Student: What is the starting design, and how does it sit on its target?

The target, a DUF4440 domain-containing protein from Burkholderiales: MPRPLNEQQAIHALYSRMHRAMVASDTRTLASMLTDDFCLVHMTGYDQPRSEWLAHIESGQMRYHNSVEEDVVVKVDGNKATLRGRNRVNADIWGARGIWPLQLDIDLTLHDGQWLMSGARASTY

The binder, a nanobody numbered sequentially along its chain: QVQLQESGGGLVQAGGSLRLSCAASGSTFIPFSMDWDRQAPGKQRELVATIFLPGLTRYADSVKGRFTISRDNAKNTVYLQMNSLKPEDTAVYYCNARILKGASGFDDYWGQGTQVTVSS

This is the structural model for those sequences.
């Protein structure tokens, strides 16, 4: 049994890496963390497909300037997990520039010893 | 079909106040942003105020400190509180909603406008 201290710590580290990749506009790294059918549900209720989210980051339509983590709660249940992350994100999302109090509710699944994000829902806190 | 309905315009003396409302209906999604624009006779339409879904706001310099935009997401309604009105604020005020509709990006929807007239 590999021991990244525990599964909660491994998933928390993955969440932190995701935010760093978002800030760097590193869509290759982001893609490696996501299942093929990953979708991001925006605060509007729009269910954004994986390929569209990554394309919007590449094009600059969704630009993350920095991100400060405030709270993360992880729950693990076998091969599935959930994470609620709260970050203050300085971003320009479709013209809305400012500090976003971003909550992400993330579903994760374990694939061949690697946790992947299978979906996320955005809200404010 | 998305529809926007403005209300609250009228005639008011300089120094007075008005509150505009705009209700959006017929959308599956909550509008990402809602705006108030205005157009005075013989002038181009100008952005007055914007409110984005997370609560971020933007104002034209000419109205800062006098106008306040707010929204009620449960009602898909945007408000513009206009205080210390000046004759220069006389215009037709238009509501706009930007709604994300999928891979095609955003659609903009506009109301018919409501007249605000500020007498000296």
């Amino acid at each position: 049994m590999p021991r990244p201290l525990n599964e909660q710590q491994a998933i928390h580290a993955l969440y932190s890496r995701m935010h760093r990749a978002m800030v760097a506009s590193d869509t290759r790294t982001l893609a490696s963390m996501l299942t093929d059918d990953f979708c991001l549900v925006h605060m509007t209720g729009y269910d954004q497909p994986r390929s569209e989210w990554l394309a919007h980051i590449e094009s600059g339509q969704m630009r993350y300037h920095n991100s400060v983590e405030e709270d993360v709660v992880v729950k693990v249940d076998g091969n599935k997990a959930t994470l609620r992350g709260r970050n203050r994100v300085n971003a320009d999302i479709w013209g809305a520039r400012g500090i976003w109090p971003l909550q992400l509710d993330i579903d994760l699944t374990l694939h061949d010893g690697q946790w992947l994000m299978s979906g996320a829902r955005a809200s404010t806190y | 079909q998305v529809q926007l309905q403005e209300s609250g315009g009228g005639l008011v003396q300089a120094g007075g106040s008005l509150r505009l409302s705009c209700a959006a209906s017929g959308s599956t999604f909550i509008p990402f942003s809602m705006d108030w624009d205005r157009q005075a006779p013989g002038k181009q339409r100008e952005l007055v105020a914007t409110i984005f879904l997370p609560g971020l706001t933007r104002y034209a310099d000419s109205v800062k400190g006098r106008f306040t935009i707010s929204r009620d997401n449960a009602k898909n309604t945007v408000y513009l509180q206009m205080n210390s009105l000046k004759p220069e604020d006389t215009a037709v005020y238009y509501c706009n909603a930007r709604i994300l509709k999928g891979a095609s990006g955003f659609d903009d929807y506009w109301g018919q406008g409501t007249q605000v007239t500020v007498s000296s």

Tutor: In CDR1, Phe29 lies along the target's Thr44, Gly45 and Tyr46, Ile30 forms a backbone-to-backbone hydrogen bond with Thr44, and Phe32 reaches Thr44, Trp94, Ala96 and Trp100. CDR2 covers the target's Met43, Thr44 and much of the stretch from Gly95 to Trp100, while CDR3 meets its Tyr46 and Trp94. All structures and outcomes here are computed, not measured. Each candidate is compared with the parent, the best design so far.

Student: What happens with phenylalanine 32 to valine and arginine 58 to aspartate?

Tutor: Predicted binding is sharply reduced, and no reliable pose emerges. The binder's Phe32 spans both target tryptophans, a reach valine probably lacks, while Arg58 only grazes the target's Arg97. That suggests the lost ring matters more, but the swaps are not separated. The parent stays.

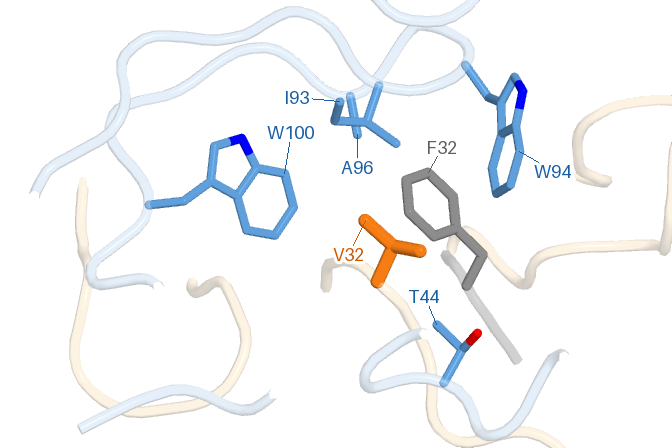
Phenylalanine 32 to valine near the target's Thr44, Trp94, Ala96 and Trp100, with the old side chain gray, the new one orange and target residues blue. Dashes in these pictures mark polar contacts in a single prediction; the text counts only contacts that most of the models share.

Student: And leucine 100 to isoleucine, in CDR3?

Tutor: Predicted binding is improved, and this becomes the parent. Both side chains rest against the target's Tyr46 and Trp94, so the contacts alone don't explain the gain. Isoleucine branches closer to the backbone and may fit those rings more snugly.

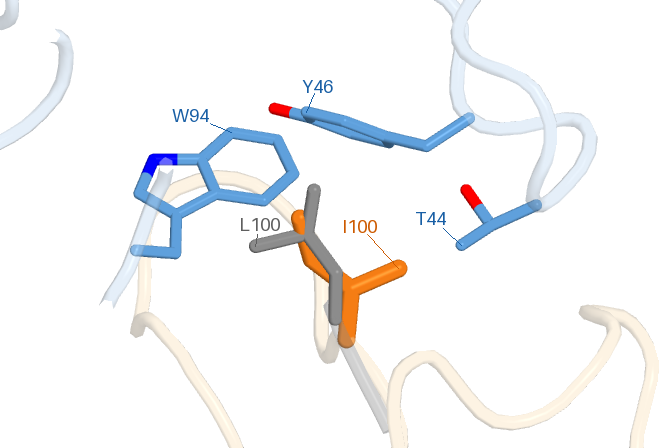
Leucine 100 to isoleucine beside the target's Thr44, Tyr46 and Trp94.

Student: What about leucine 56 to isoleucine, in CDR2?

Tutor: Predicted binding is essentially unchanged. The side chain keeps the target's Gly98 and Trp100 and trades Ala96 for Arg97, apparently an even exchange along this strand. Leucine stays.

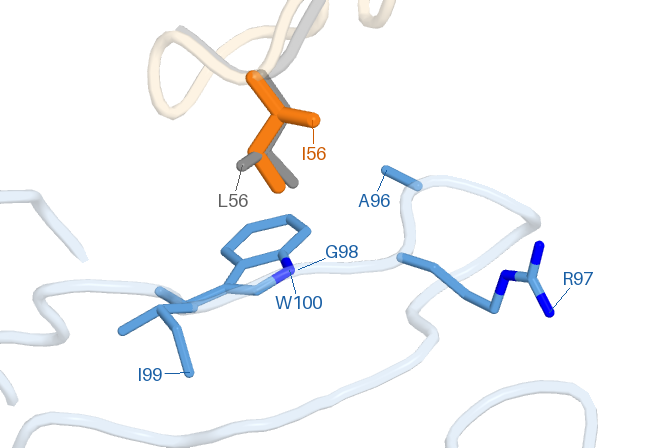
Leucine 56 to isoleucine along the target's Ala96 to Trp100.

Student: How about phenylalanine 29 to tyrosine, alanine 103 to glycine and serine 104 to glycine?

Tutor: The combination is computed to be favorable, and all three carry forward. The binder's Tyr29 covers the target's Thr44, Gly45 and Tyr46 as phenylalanine does. Binder position 103 only brushes the target's Tyr46 and Glu52 in both parent and candidate. Gly104 gains a backbone hydrogen bond to that Tyr46, where serine has no lasting contact. The glycines may let CDR3 bend closer, though no single swap can take the credit.

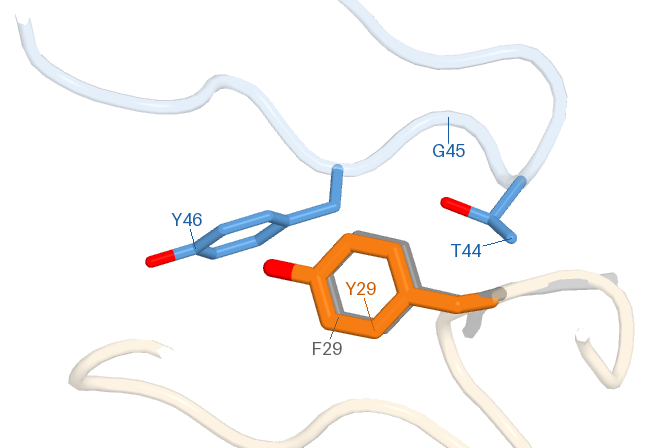
Phenylalanine 29 to tyrosine against the target's Thr44, Gly45 and Tyr46.

Student: What of isoleucine 30 to glutamate, isoleucine 100 to phenylalanine and phenylalanine 106 to tyrosine?

Tutor: Predicted binding is greatly reduced, with no dependable pose, so the parent stands. In it, Ile30 sits on the target's Thr44, Ile100 on Tyr46 and Trp94, and Phe106 on Trp94. Burying a charge, crowding the target's rings or adding a hydroxyl could each be responsible.

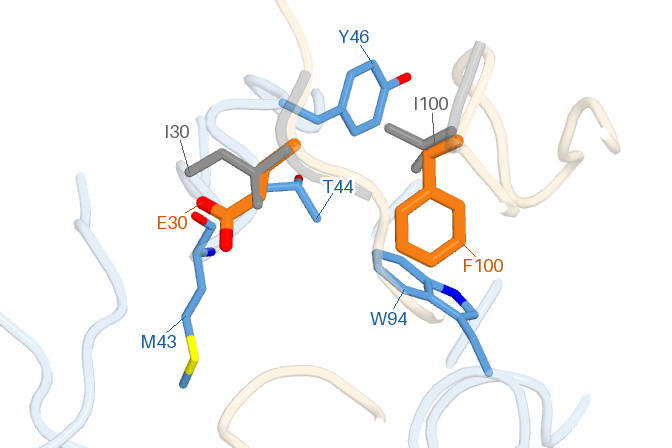
Isoleucine 100 to phenylalanine and isoleucine 30 to glutamate, laid onto the parent's pose near the target's Met43, Thr44, Tyr46 and Trp94.

Student: And tyrosine 29 to tryptophan, isoleucine 30 to histidine and leucine 53 to valine?

Tutor: These are computed to be strongly unfavorable and are dropped. The binder's Trp29 loses steady contact, and His30 touches the target's Thr44 without the backbone hydrogen bond. Val53 keeps the target's Met43 and Thr44 and adds Trp100, and Gly103 gains a backbone bond to the target's Glu52. However, the binder's Phe32, Leu56 and Arg98 lose their links to Trp100, Ala96 and the Trp94 backbone, respectively. A dislodged CDR1 may be shifting the whole interface.

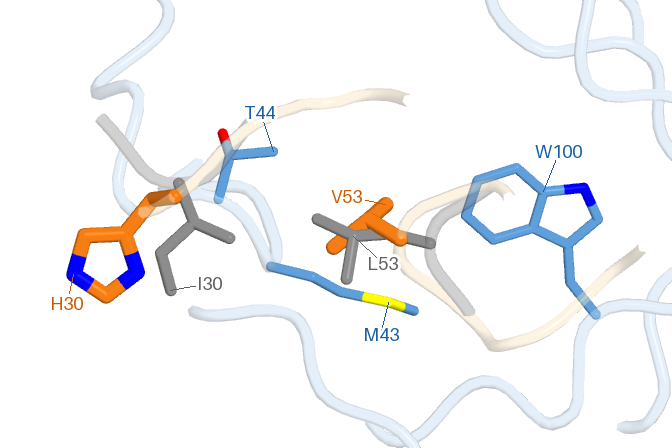
Leucine 53 to valine and isoleucine 30 to histidine near the target's Met43, Thr44 and Trp100.

Student: What comes of leucine 53 to phenylalanine and proline 54 to leucine?

Tutor: Predicted binding is heavily reduced, and the pose becomes uncertain. The parent, which stays, sets Leu53 against the target's Met43 and Thr44, and Pro54 against Met43 and Trp100. Enlarging both may overfill that space, and losing proline may loosen the loop.

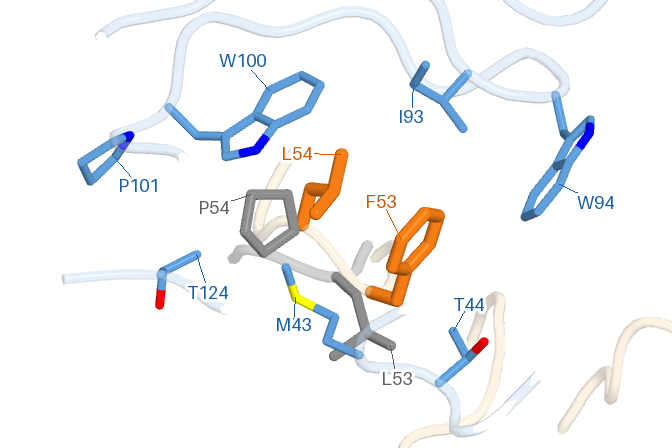
Leucine 53 to phenylalanine and proline 54 to leucine among the target's Met43, Thr44, Trp94 and Trp100.

Student: Suppose we take tyrosine 29 to valine and glycine 104 to serine?

Tutor: That pair is computed to be very unfavorable, leaving no trustworthy pose. Valine probably cannot cover the target's Thr44 to Tyr46 as a flat ring does, and serine may disturb the binder's backbone bond to Tyr46. Neither carries forward.

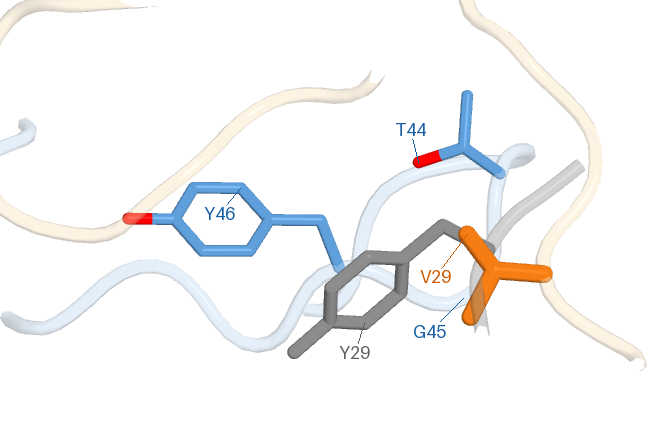
Tyrosine 29 to valine by the target's Thr44, Gly45 and Tyr46.

Student: What about leucine 53 to valine with proline 54 to phenylalanine?

Tutor: Predicted binding is improved, giving a new parent. The binder's Val53 holds the target's Met43 and Thr44, while Phe54 keeps Met43 and Trp100 and adds Ala96. The binder's Phe32, Phe52 and Leu56 give up Trp100, Gly95 and Ala96, respectively. Plausibly the new ring fills this hydrophobic patch, with its smaller neighbor making room.

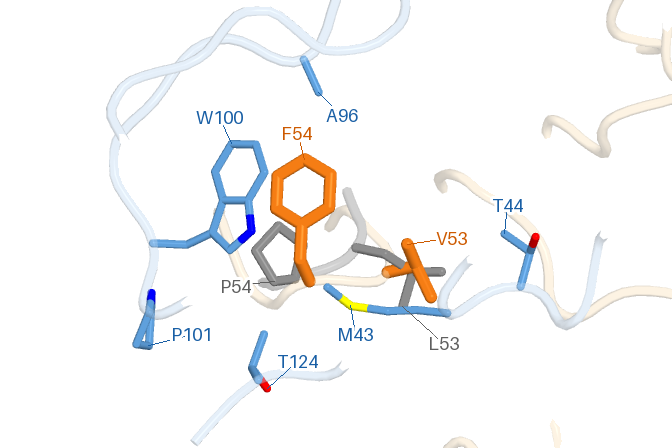
Proline 54 to phenylalanine and leucine 53 to valine near the target's Met43, Thr44, Ala96 and Trp100.

Student: And phenylalanine 52 to serine?

Tutor: Predicted binding is about the same, so phenylalanine stays. Serine hardly reaches the target's Ala96, where the ring rests. The binder's Arg58 loses a hydrogen bond it makes in the parent to the target's Arg97 backbone, while Leu56 picks up that residue. The ring seems dispensable.

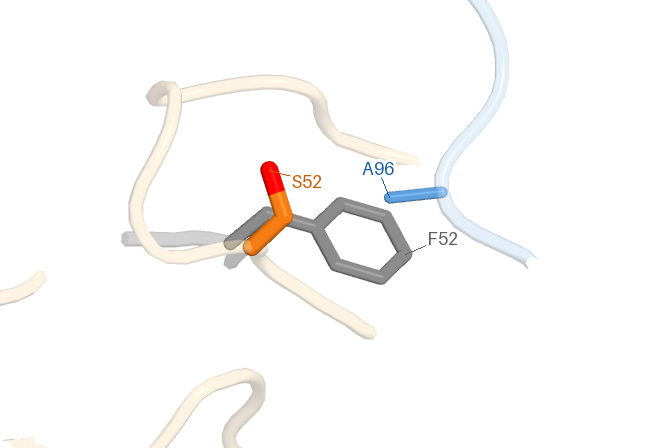
Phenylalanine 52 to serine beside the target's Ala96.

Student: How does leucine 56 to tryptophan fare?

Tutor: It is computed to be unfavorable and is not kept. Tryptophan retains the target's Gly98 and Trp100 and adds Arg97 and Ile99, so wider contact doesn't explain the result. Its bulk may sit awkwardly where leucine and isoleucine both fit.

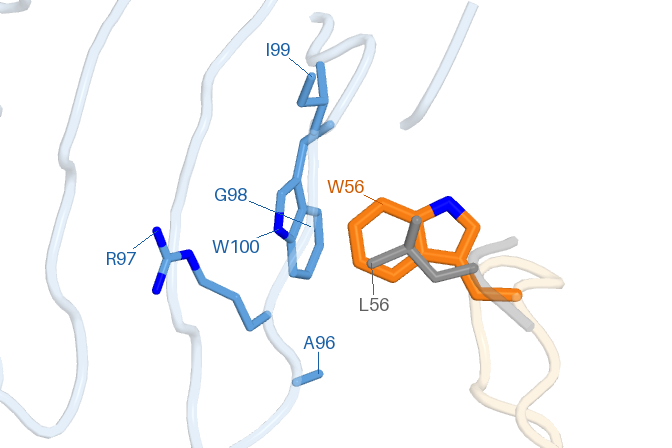
Leucine 56 to tryptophan along the target's Ala96 to Trp100.

Student: What about tyrosine 29 to tryptophan with glycine 103 to threonine?

Tutor: Predicted binding is much reduced, and the parent remains. Here the binder's Trp29 still covers the target's Thr44 to Tyr46. But the parent's Gly103 makes a backbone hydrogen bond to the target's Glu52, whereas Thr103 only skims that residue and Tyr46. A branched side chain may restrict the loop, though tryptophan could share the blame.

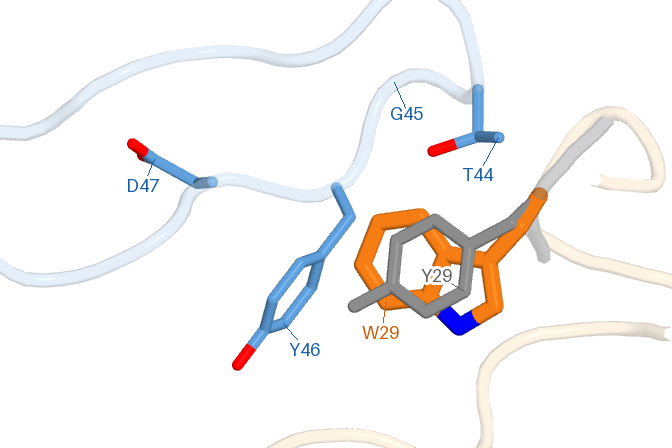
Tyrosine 29 to tryptophan against the target's Thr44, Gly45, Tyr46 and Asp47.

Student: And arginine 98 to tyrosine, in CDR3?

Tutor: Predicted binding is reduced, so arginine stays. It only lightly touches the target's Trp94 in the parent, and tyrosine makes no consistent contact. So small a change explains little, though arginine may help support the loop.

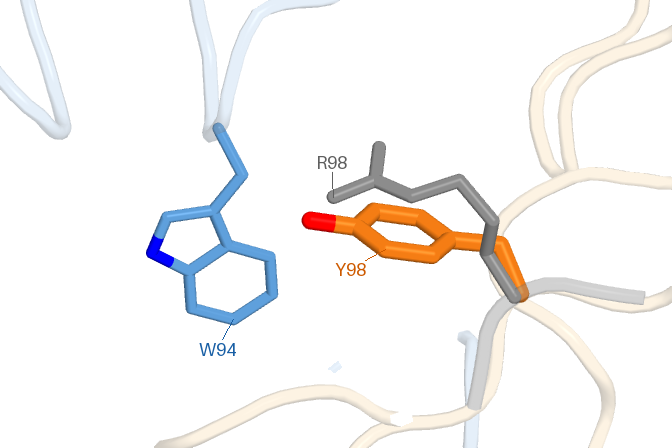
Arginine 98 to tyrosine near the target's Trp94.

Student: What follows from valine 53 to aspartate, phenylalanine 54 to tyrosine and arginine 58 to glycine?

Tutor: The set is computed to be highly unfavorable, with no credible pose, and is discarded. Aspartate would bring charge against the target's Met43 and Thr44, tyrosine would add a hydroxyl near its Ala96 and Trp100, and glycine cannot make arginine's side-chain bond to its Arg97 backbone. Buried charge is a likely culprit, but it is not isolated.

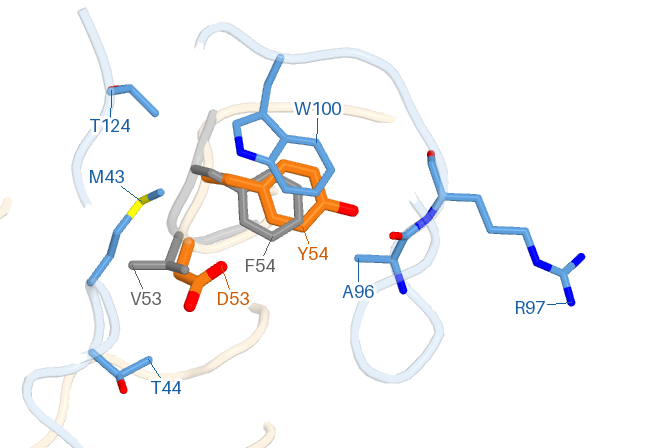
Phenylalanine 54 to tyrosine and valine 53 to aspartate, laid onto the parent's pose near the target's Met43, Thr44, Ala96 and Trp100.

Student: And phenylalanine 54 to leucine?

Tutor: Predicted binding is reduced, so phenylalanine stays. Leucine keeps the target's Met43 and Trp100 but misses Ala96, as proline does. This lone swap supports the inference that the ring's reach matters.

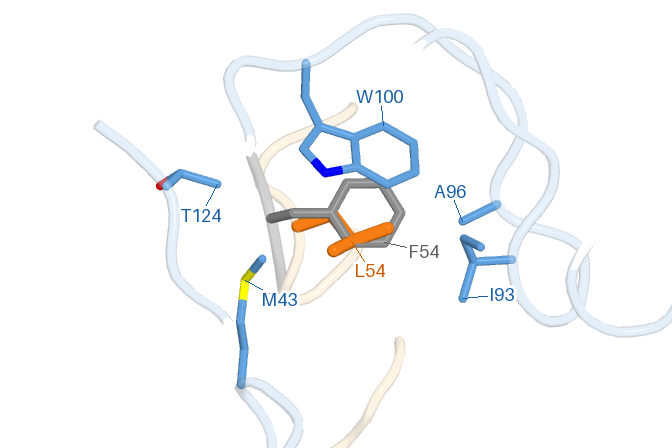
Phenylalanine 54 to leucine among the target's Met43, Ala96 and Trp100.

Student: Which design comes out best overall?

Tutor: The one carrying Tyr29, Val53, Phe54, Ile100, Gly103 and Gly104. Its predicted binding is greatly improved over the start, and its interface is modelled with confidence.

Its sequence: QVQLQESGGGLVQAGGSLRLSCAASGSTYIPFSMDWDRQAPGKQRELVATIFVFGLTRYADSVKGRFTISRDNAKNTVYLQMNSLKPEDTAVYYCNARIIKGGGGFDDYWGQGTQVTVSS

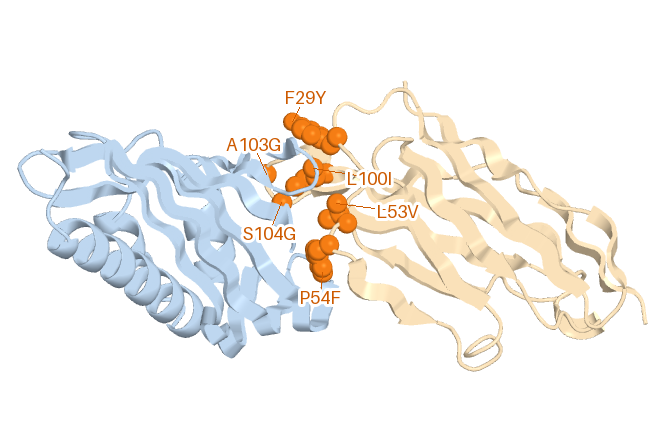
The whole final complex, with the target pale blue, the binder pale orange and side chains that differ from the start as orange spheres.

Student: So what does this target want from a binder?

Tutor: The predictions favor closely fitted hydrophobic side chains on two neighboring patches. Around the target's Thr44, Tyr46 and Trp94, they favor the binder's Tyr29, Phe32 and Phe106 rings, Ile30 with its backbone bond, and isoleucine over leucine at 100. Around the target's Met43, Ala96 and Trp100, they favor a compact Val53 beside an aromatic Phe54, with leucine or isoleucine at 56. Glycines at binder positions 103 and 104 appear to help backbone bonding, and Arg98 is worth keeping, while position 52 tolerates serine.

The predictions disfavor tryptophan at binder position 56, leucine at 54 and tyrosine at 98. On weaker evidence, from combined swaps, they also argue against charge at 30 or 53, tryptophan at 29, extra bulk at 53, 100 or 103, and shrinking the rings at 29 or 32.